# Substitutions in a minibinder against a Bacillota AAA+ ATPase domain

Target, an AAA+ ATPase domain-containing protein from Bacillota: MACVKVASFPFFKTLDDFDFDFQPTVNKQQIMDLASLRFIENNENILFVGTPGVGKTHLATAIGIECARSRYSTYFISFHELIAQLKKALLENRLETRLKHFAKYKILIIDEIGYLPIDLDASNLFFQLIAKRYEKHCTIITTNSNFSKWPDIFGSPTIANAILDRLLHHSHIISIKGPIL

Starting minibinder, 65 residues: DYDYDDYDAYFAALNAELDARQAEDDEDDEYAEEMGYYRPYNKEGKRKTFEERVAKVQEIIDRQQ

Co-folded model of the target and the binder:
Amino acid sequence: MACVKVASFPFFKTLDDFDFDFQPTVNKQQIMDLASLRFIENNENILFVGTPGVGKTHLATAIGIECARSRYSTYFISFHELIAQLKKALLENRLETRLKHFAKYKILIIDEIGYLPIDLDASNLFFQLIAKRYEKHCTIITTNSNFSKWPDIFGSPTIANAILDRLLHHSHIISIKGPIL
Amino acid sequence: DYDYDDYDAYFAALNAELDARQAEDDEDDEYAEEMGYYRPYNKEGKRKTFEERVAKVQEIIDRQQ
């Protein structure tokens, strides 16, 4: 409906489109439990972890589509684009407005965290968004990177710790390994 | 040019605030972890350290194999 149209999904692929038989490392029942959307009741996060090309973005998008179809405000954005928008808003003296914009979505999907390292200022901007959403809304992320590498990605062990603590607090970890689809 | 020490001090204080929080319940829920759910407190009821977080996440990931 309208929520699906404004969510900015990168493609329209649902759970029915996902081939669980060709990605056996994914627990289908675990995904279907998340698709029941009960995680939203307690503002729980979902973290998809695994190597490139194994289906993380598909599953994140599919759950996001279920959320939008159930009329939860939902938005999909790549990590790099999110950082670029926050940096631009800072330069234009409208950072707080932009942070509030992303903080308001009940479901925010942030794709490909940690693909490339970012600078300390960008890491601080990202933390400010995560802190605004913490315990209030559901954040879904996908990442190719082991969390032990997040200090290098964010440029600081203490910033990475603050971000990771809040993302993980009430979260579901979904590991996807195996063949590239 | 940002001062790394200013960021480090600021975030260290935020992390210390979280570390001081009391656990809401101290039950070890192995079933929740089998379903992929992360628990933020250790068995002593203290907030996990960074090393404990990374290790627990890896344990949850390994169980899903």
């Amino acid at each position: 409906m309208a929520c699906v149209k404004v969510a900015s999904f990168p493609f329209f692929k649902t759970l029915d489109d996902f081939d669980f038989d060709f990605q056996p490392t994914v627990n289908k029942q675990q995904i279907m439990d998340l698709a029941s959307l009960r995680f939203i009741e307690n503002n729980e996060n979902i973290l998809f972890v695994g190597t490139p090309g194994v289906g993380k973005t598909h599953l994140a998008t599919a759950i996001g589509i279920e959320c939008a179809r159930s009329r939860y405000s939902t938005y999909f954005i790549s990590f790099h684009e999110l950082i670029a928008q926050l940096k631009k808003a800072l330069l234009e003296n409208r950072l707080e407005t932009r942070l509030k914009h992303f903080a308001k979505y009940k479901i925010l999907i942030i794709d490909e965290i940690g693909y490339l390292p970012i600078d300390l200022d960008a890491s601080n901007l990202f933390f400010q968004l995560i802190a605004k959403r913490y315990e209030k809304h559901c954040t879904i992320i996908t990442t190719n990177s082991n969390f032990s590498k997040w200090p290098d990605i964010f440029g600081s062990p203490t910033i990475a710790n603050a971000i990771l603590d809040r993302l993980l607090h009430h979260s579901h970890i979904i590991s996807i390994k195996g063949p590239i689809l | 040019d940002y001062d790394y020490d200013d960021y480090d001090a600021y975030f260290a204080a935020l992390n210390a605030e979280l570390d001081a929080r009391q656990a809401e319940d101290d039950e070890d829920d192995e079933y929740a972890e089998e379903m992929g759910y992360y628990r933020p407190y250790n068995k002593e009821g203290k907030r996990k350290t960074f090393e404990e977080r990374v290790a627990k996440v890896q344990e949850i990931i390994d169980r899903q194999q």

Binder helix 1 lies across target L120, F127, T158, I159 and A162. The loop after helix 2 runs along the target strand containing S171 and I173, while helix 3 covers F147, P151, L164 and L168. All structures are computer models, and every effect on binding is predicted from them rather than measured.

Substitutions are in the binder, and each mutant is compared with the parent sequence, the best design so far.

## 1. R47W/R53Q

R47W/R53Q is expected to reduce affinity. In the parent, both arginines form salt bridges with target D165; R47 also hydrogen-bonds to Y134, and R53 to N161. The mutant cannot be placed reliably, plausibly because neither replacement offers D165 a positive charge.

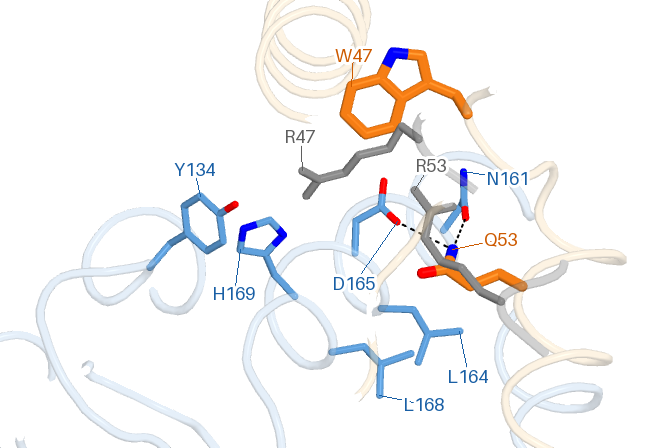
R47W and R53Q near target Y134, N161, D165 and H169, with old side chains gray, new ones orange and target residues blue. Each close-up shows one of several predicted models, with close polar atoms joined by dashes; the text follows the consensus of the predictions, so the two can differ.

## 2. L18V

L18V is predicted to be advantageous and enters the parent sequence. Leucine in helix 1 packs against target D165 and R166, which valine only grazes. Binder N15 gains a hydrogen bond to the A162 backbone and P40 reaches H170, although R47 and R53 lose some packing. A shorter side chain may let the helix settle against this polar patch.

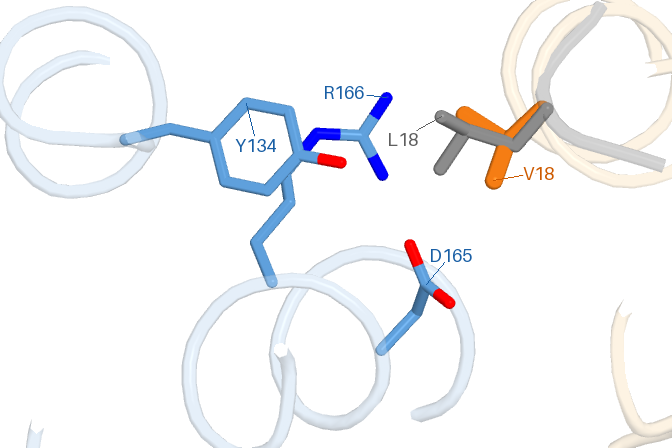
L18V beside target Y134, D165 and R166.

## 3. F50I/Q65W

With F50I/Q65W, the modelled interface deteriorates sharply, leaving no dependable pose. F50 in helix 3 rests on target P151, N161 and L164, whereas terminal Q65 just brushes K177. Losing the broad aromatic face is the likelier cause, though the two effects are not separated.

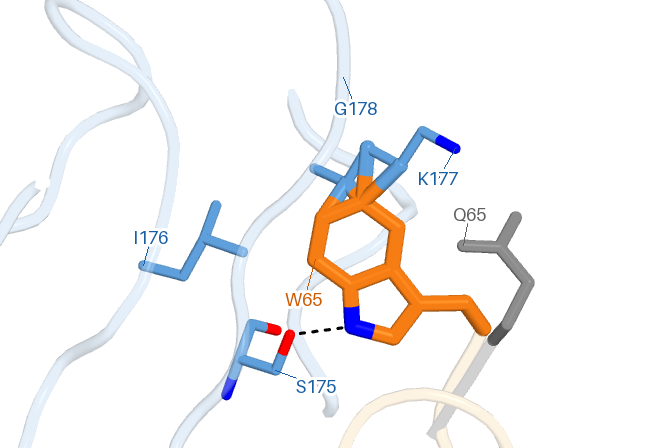
Q65W near target S175, I176, K177 and G178.

## 4. I61F

I61F alone is expected to reduce affinity greatly. I61 in helix 3 packs on target V49 and S175. The mutant's placement is uncertain, but the result suggests that this spot suits a compact aliphatic group better than a rigid ring.

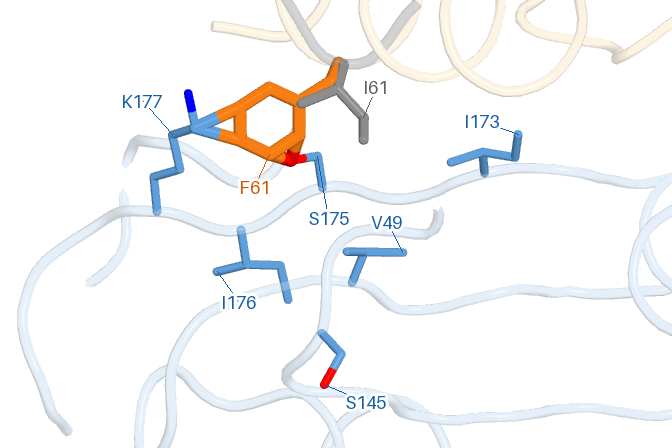
I61F near target V49, I173 and S175.

## 5. Y7D/D8A/F11L

Y7D/D8A/F11L is predicted to be severely damaging, and no reliable complex emerges. In parent helix 1, Y7 packs on target L120 and N124 and hydrogen-bonds to D121, D8 bonds to T158, and F11 sits among N124, F127, T158, I159 and A162. Both rings are lost, and D7 could repel D121.

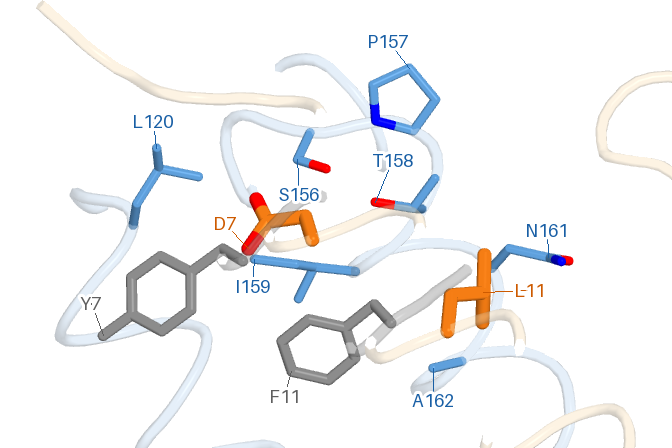
Y7D and F11L, with the mutant laid onto the parent's pose, near target L120, T158, I159 and A162.

## 6. Y38D

The modelled interaction gets much weaker with Y38D, and the binding mode is unresolved. Loop residue Y38 covers target L168 and I173 while pairing its backbone with S171. Aspartate could in principle keep that pairing, so exchanging a ring for a charge beside hydrophobic residues probably explains the loss.

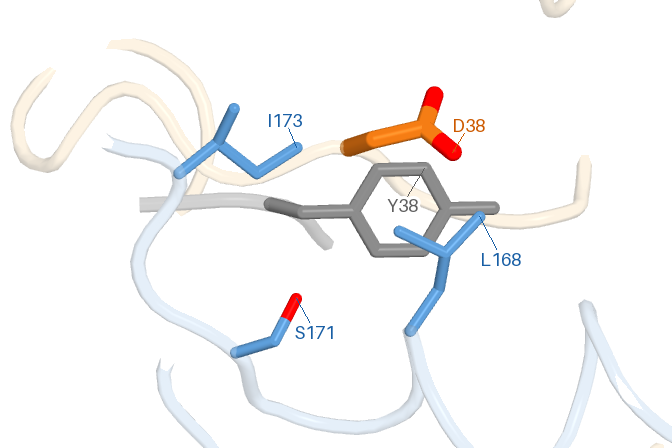
Y38D, with the mutant laid onto the parent's pose, near target L168, S171 and I173.

## 7. Y4K

Y4K is predicted to be tolerated, without a gain, and is not retained. Near the start of helix 1, lysine packs on target L120 as tyrosine does, presumably through its aliphatic stem.

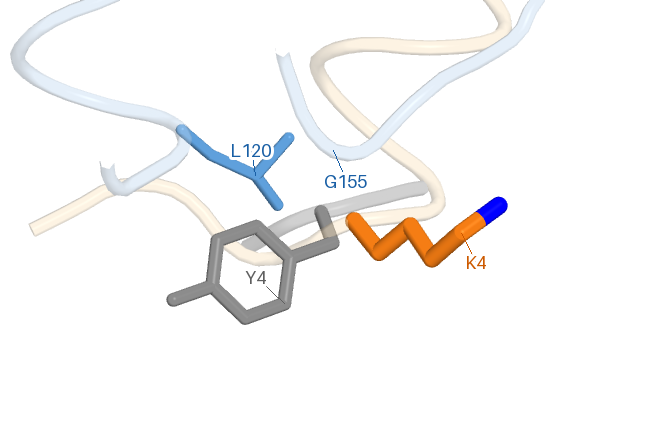
Y4K near target L120 and G155.

## 8. F11Y/F50E/Q64T

F11Y/F50E/Q64T is expected to lower affinity steeply, and the model finds no convincing arrangement. It adds a hydroxyl to the ring that meets target F127 and I159, and puts a charge where F50 covers P151 and L164. Threonine may also be too short to replace Q64's hydrogen bonds to the I173 and S175 backbone. Any of these could contribute.

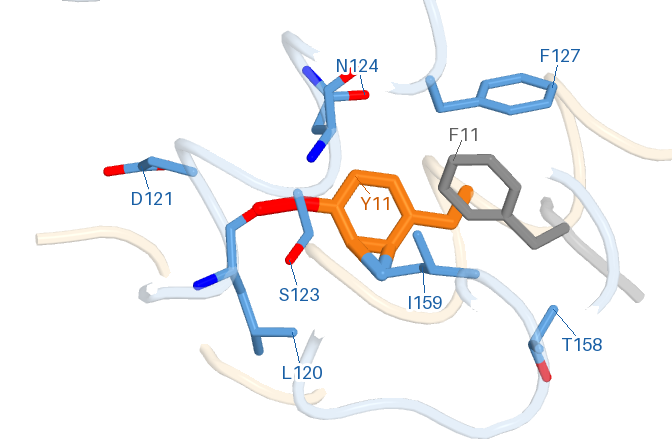
F11Y near target N124, F127, T158 and I159.

## 9. L14A/V18L

The modelled interface deteriorates with L14A/V18L. Alanine shortens the side chain that packs on target F127, and leucine restores bulk beside D165 and R166. No trustworthy pose shows the new contacts, but undoing the favorable L18V plausibly accounts for part of the decline.

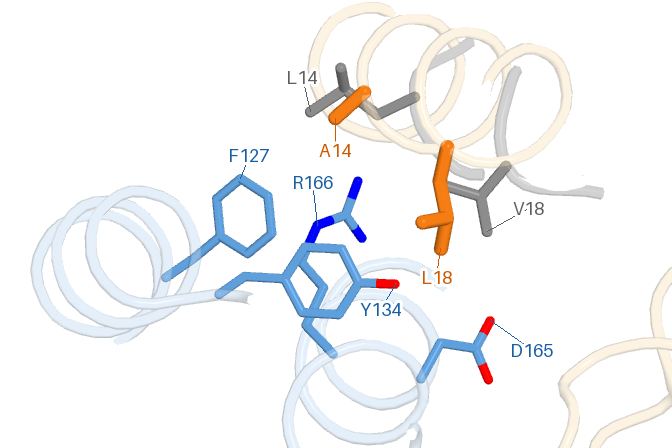
L14A and V18L near target F127, Y134, D165 and R166.

## 10. Y2F/R47A/I60L

Y2F/R47A/I60L is predicted to be highly damaging, with the binder's position left in doubt. Y2 makes only marginal contact with target D121, whereas I60 packs on I173 and R47 bonds to Y134 and D165. Alanine can form neither of arginine's bonds, a likely cost, though reshaping residue 60 may matter too.

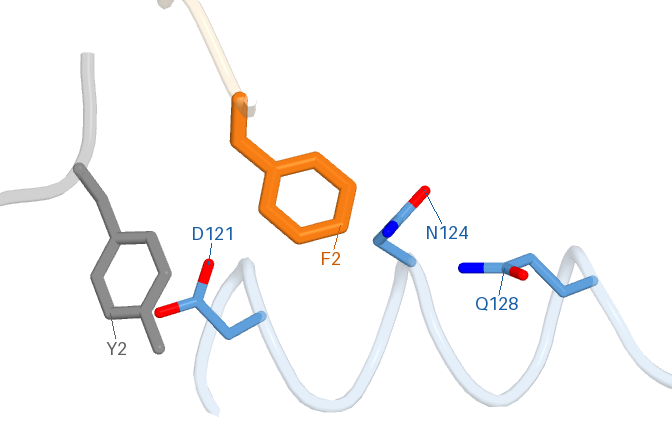
Y2F, with the mutant laid onto the parent's pose, near target D121, N124 and Q128.

## 11. L14A/R53K

L14A/R53K is expected to enhance affinity greatly, and both substitutions are carried forward. A14 still touches target F127, and its backbone now hydrogen-bonds to R166. K53 preserves the bond to N161 and the salt bridge with D165, and adds packing on L168. Binder Y10 reaches F127 and N15 bonds to N161, while D8 loses its bond to T158.

Helix 1 may seat more closely with less bulk. However, L14A also occurs in the weaker mutant 9, and neither substitution is tested alone.

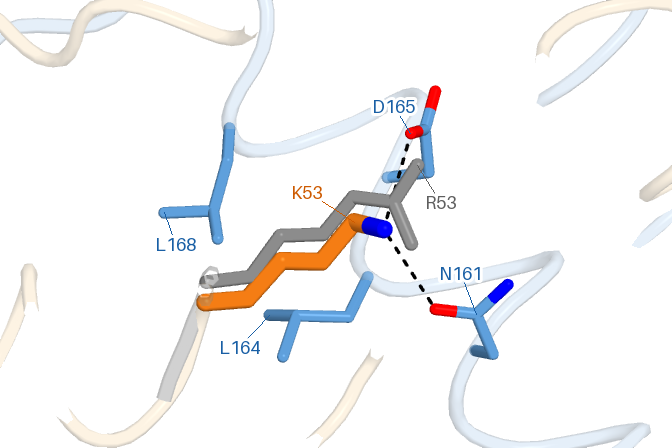
R53K beside target N161, L164, D165 and L168.

## 12. R21E/E24D/P40T

The modelled interaction gets stronger with R21E/E24D/P40T, which becomes the parent sequence. All three lie in loops. T40 keeps proline's packing on target H169 and adds a hydrogen bond to it, although R47 loses contact with that histidine. Residue 24 has no stable target contact in either form.

E21 retains the bond to Y134 but trades a salt bridge with E135 for a nearby like charge. The T40 bond and new packing of binder V18 on Y134 may outweigh this.

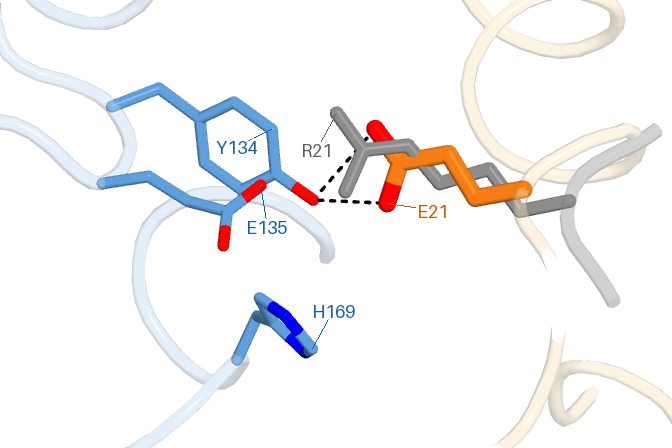
R21E near target Y134, E135 and H169.

## 13. Y4F

Y4F leaves predicted affinity essentially unchanged and is not adopted. Phenylalanine only skims target L120, where tyrosine packs. Together with Y4K, this suggests a peripheral contact.

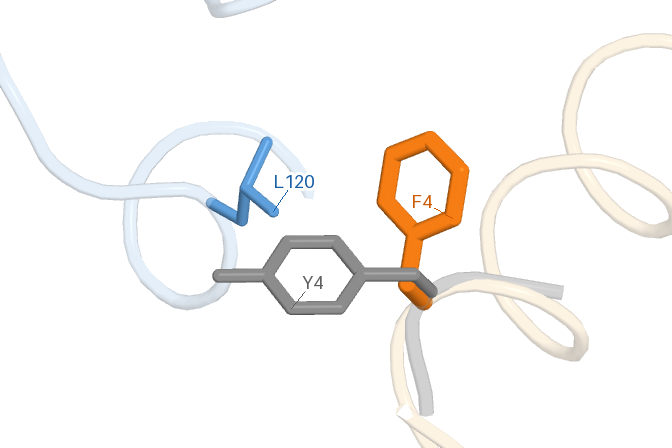
Y4F beside target L120.

## 14. Y2H

Y2H is predicted to be neutral, so the parent stands. Y2 has no persistent contact, while histidine hydrogen-bonds to target D121. An exposed bond at the helix tip may do little more than replace one to water.

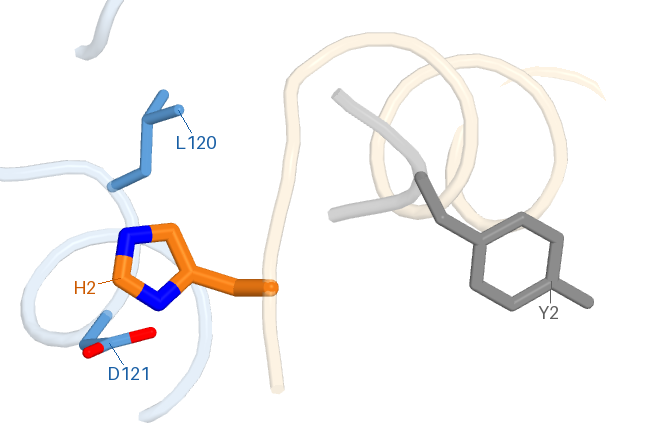
Y2H near target L120 and D121, with the parent binder laid onto the mutant's pose.

## 15. F11H/E21R

With F11H/E21R, the modelled interface deteriorates markedly. H11 keeps phenylalanine's packing partners and adds a hydrogen bond to target N124. R21 recovers the E135 salt bridge but loses Y134. The contacts alone do not explain so large a drop; placing a polar ring against F127 and I159 may be costly.

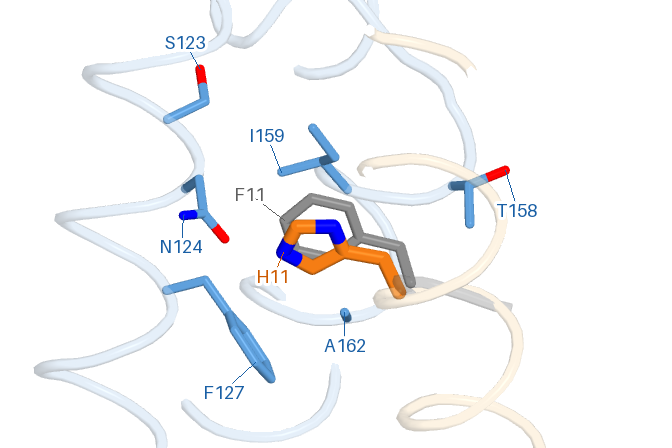
F11H among target N124, F127, T158, I159 and A162.

## 16. F11V/E21Y

A large reduction in affinity is expected for F11V/E21Y. Valine touches target F127 and T158 but no longer reaches N124, I159 or A162, and Y21 fails to hold Y134. Binder N15 also loses its bonds to T158 and N161, gaining one to R166. An underfilled pocket may be shifting helix 1.

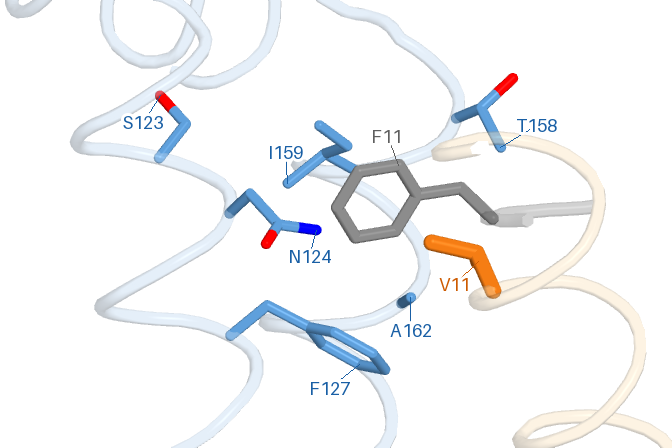
F11V near target F127, T158, I159 and A162.

## 17. F11S/R47I

F11S/R47I makes the modelled interaction far weaker. Neither new residue holds a lasting contact, so both F11's packing around target F127 and R47's bonds to Y134 and D165 disappear. Binder Y7 also releases L120 and D121, consistent with helix 1 lifting away.

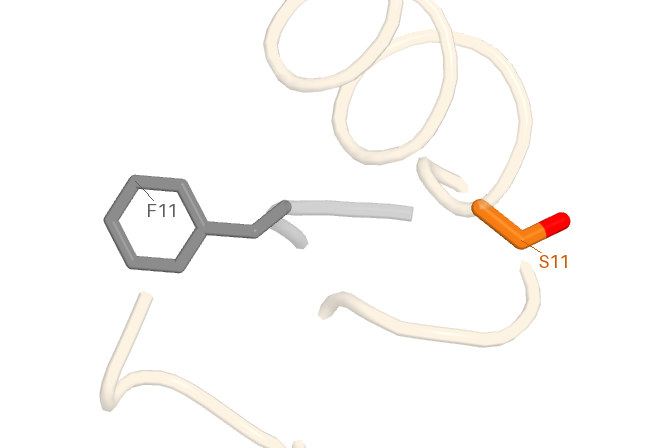
F11S, with the parent binder laid onto the mutant's pose and no target residue close enough to be drawn.

## What the predictions favor

The best design is mutant 12, carrying L14A/L18V/R21E/E24D/P40T/R53K. Its interface is modelled with confidence, and its predicted affinity is far above that of the starting design.

Final sequence: DYDYDDYDAYFAAANAEVDAEQADDDEDDEYAEEMGYYRTYNKEGKRKTFEEKVAKVQEIIDRQQ

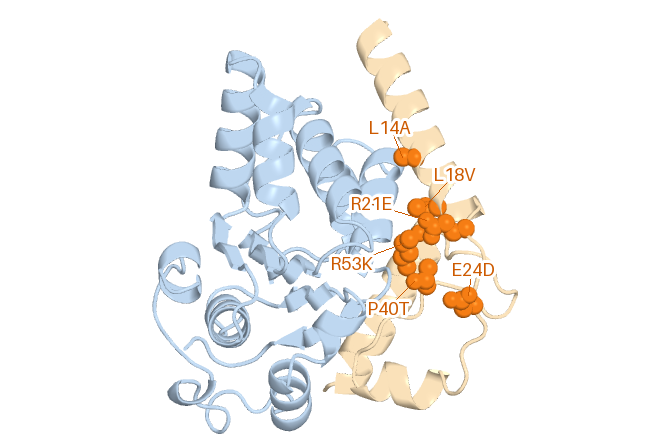
The final complex, with the target pale blue, the binder pale orange and side chains that differ from the start as orange spheres.

The predictions favor hydrophobic anchors of the right shape. Binder Y38 covers target L168, and I61 meets V49; aspartate at 38 and phenylalanine at 61 are each strongly disfavored alone. F11 against target F127 and I159, and F50 against P151 and L164, also appear important, although both are only ever replaced alongside other residues.

Polar contacts link these anchors. The models favor positive side chains at binder 47 and 53 around target D165, and the best design has hydrogen bonds from binder Y7, N15, T40 and Q64, with backbone pairing from G36 and Y38 to the target strand. Valine is preferred to leucine at binder 18, and alanine at 14 does well in combination with V18 and K53. Binder positions 2 and 4 accept the changes tried without benefit.

On these predictions, designs should avoid shrinking the aromatic anchors or making them polar, enlarging residues 18 or 61, and leaving target D165 without positive partners.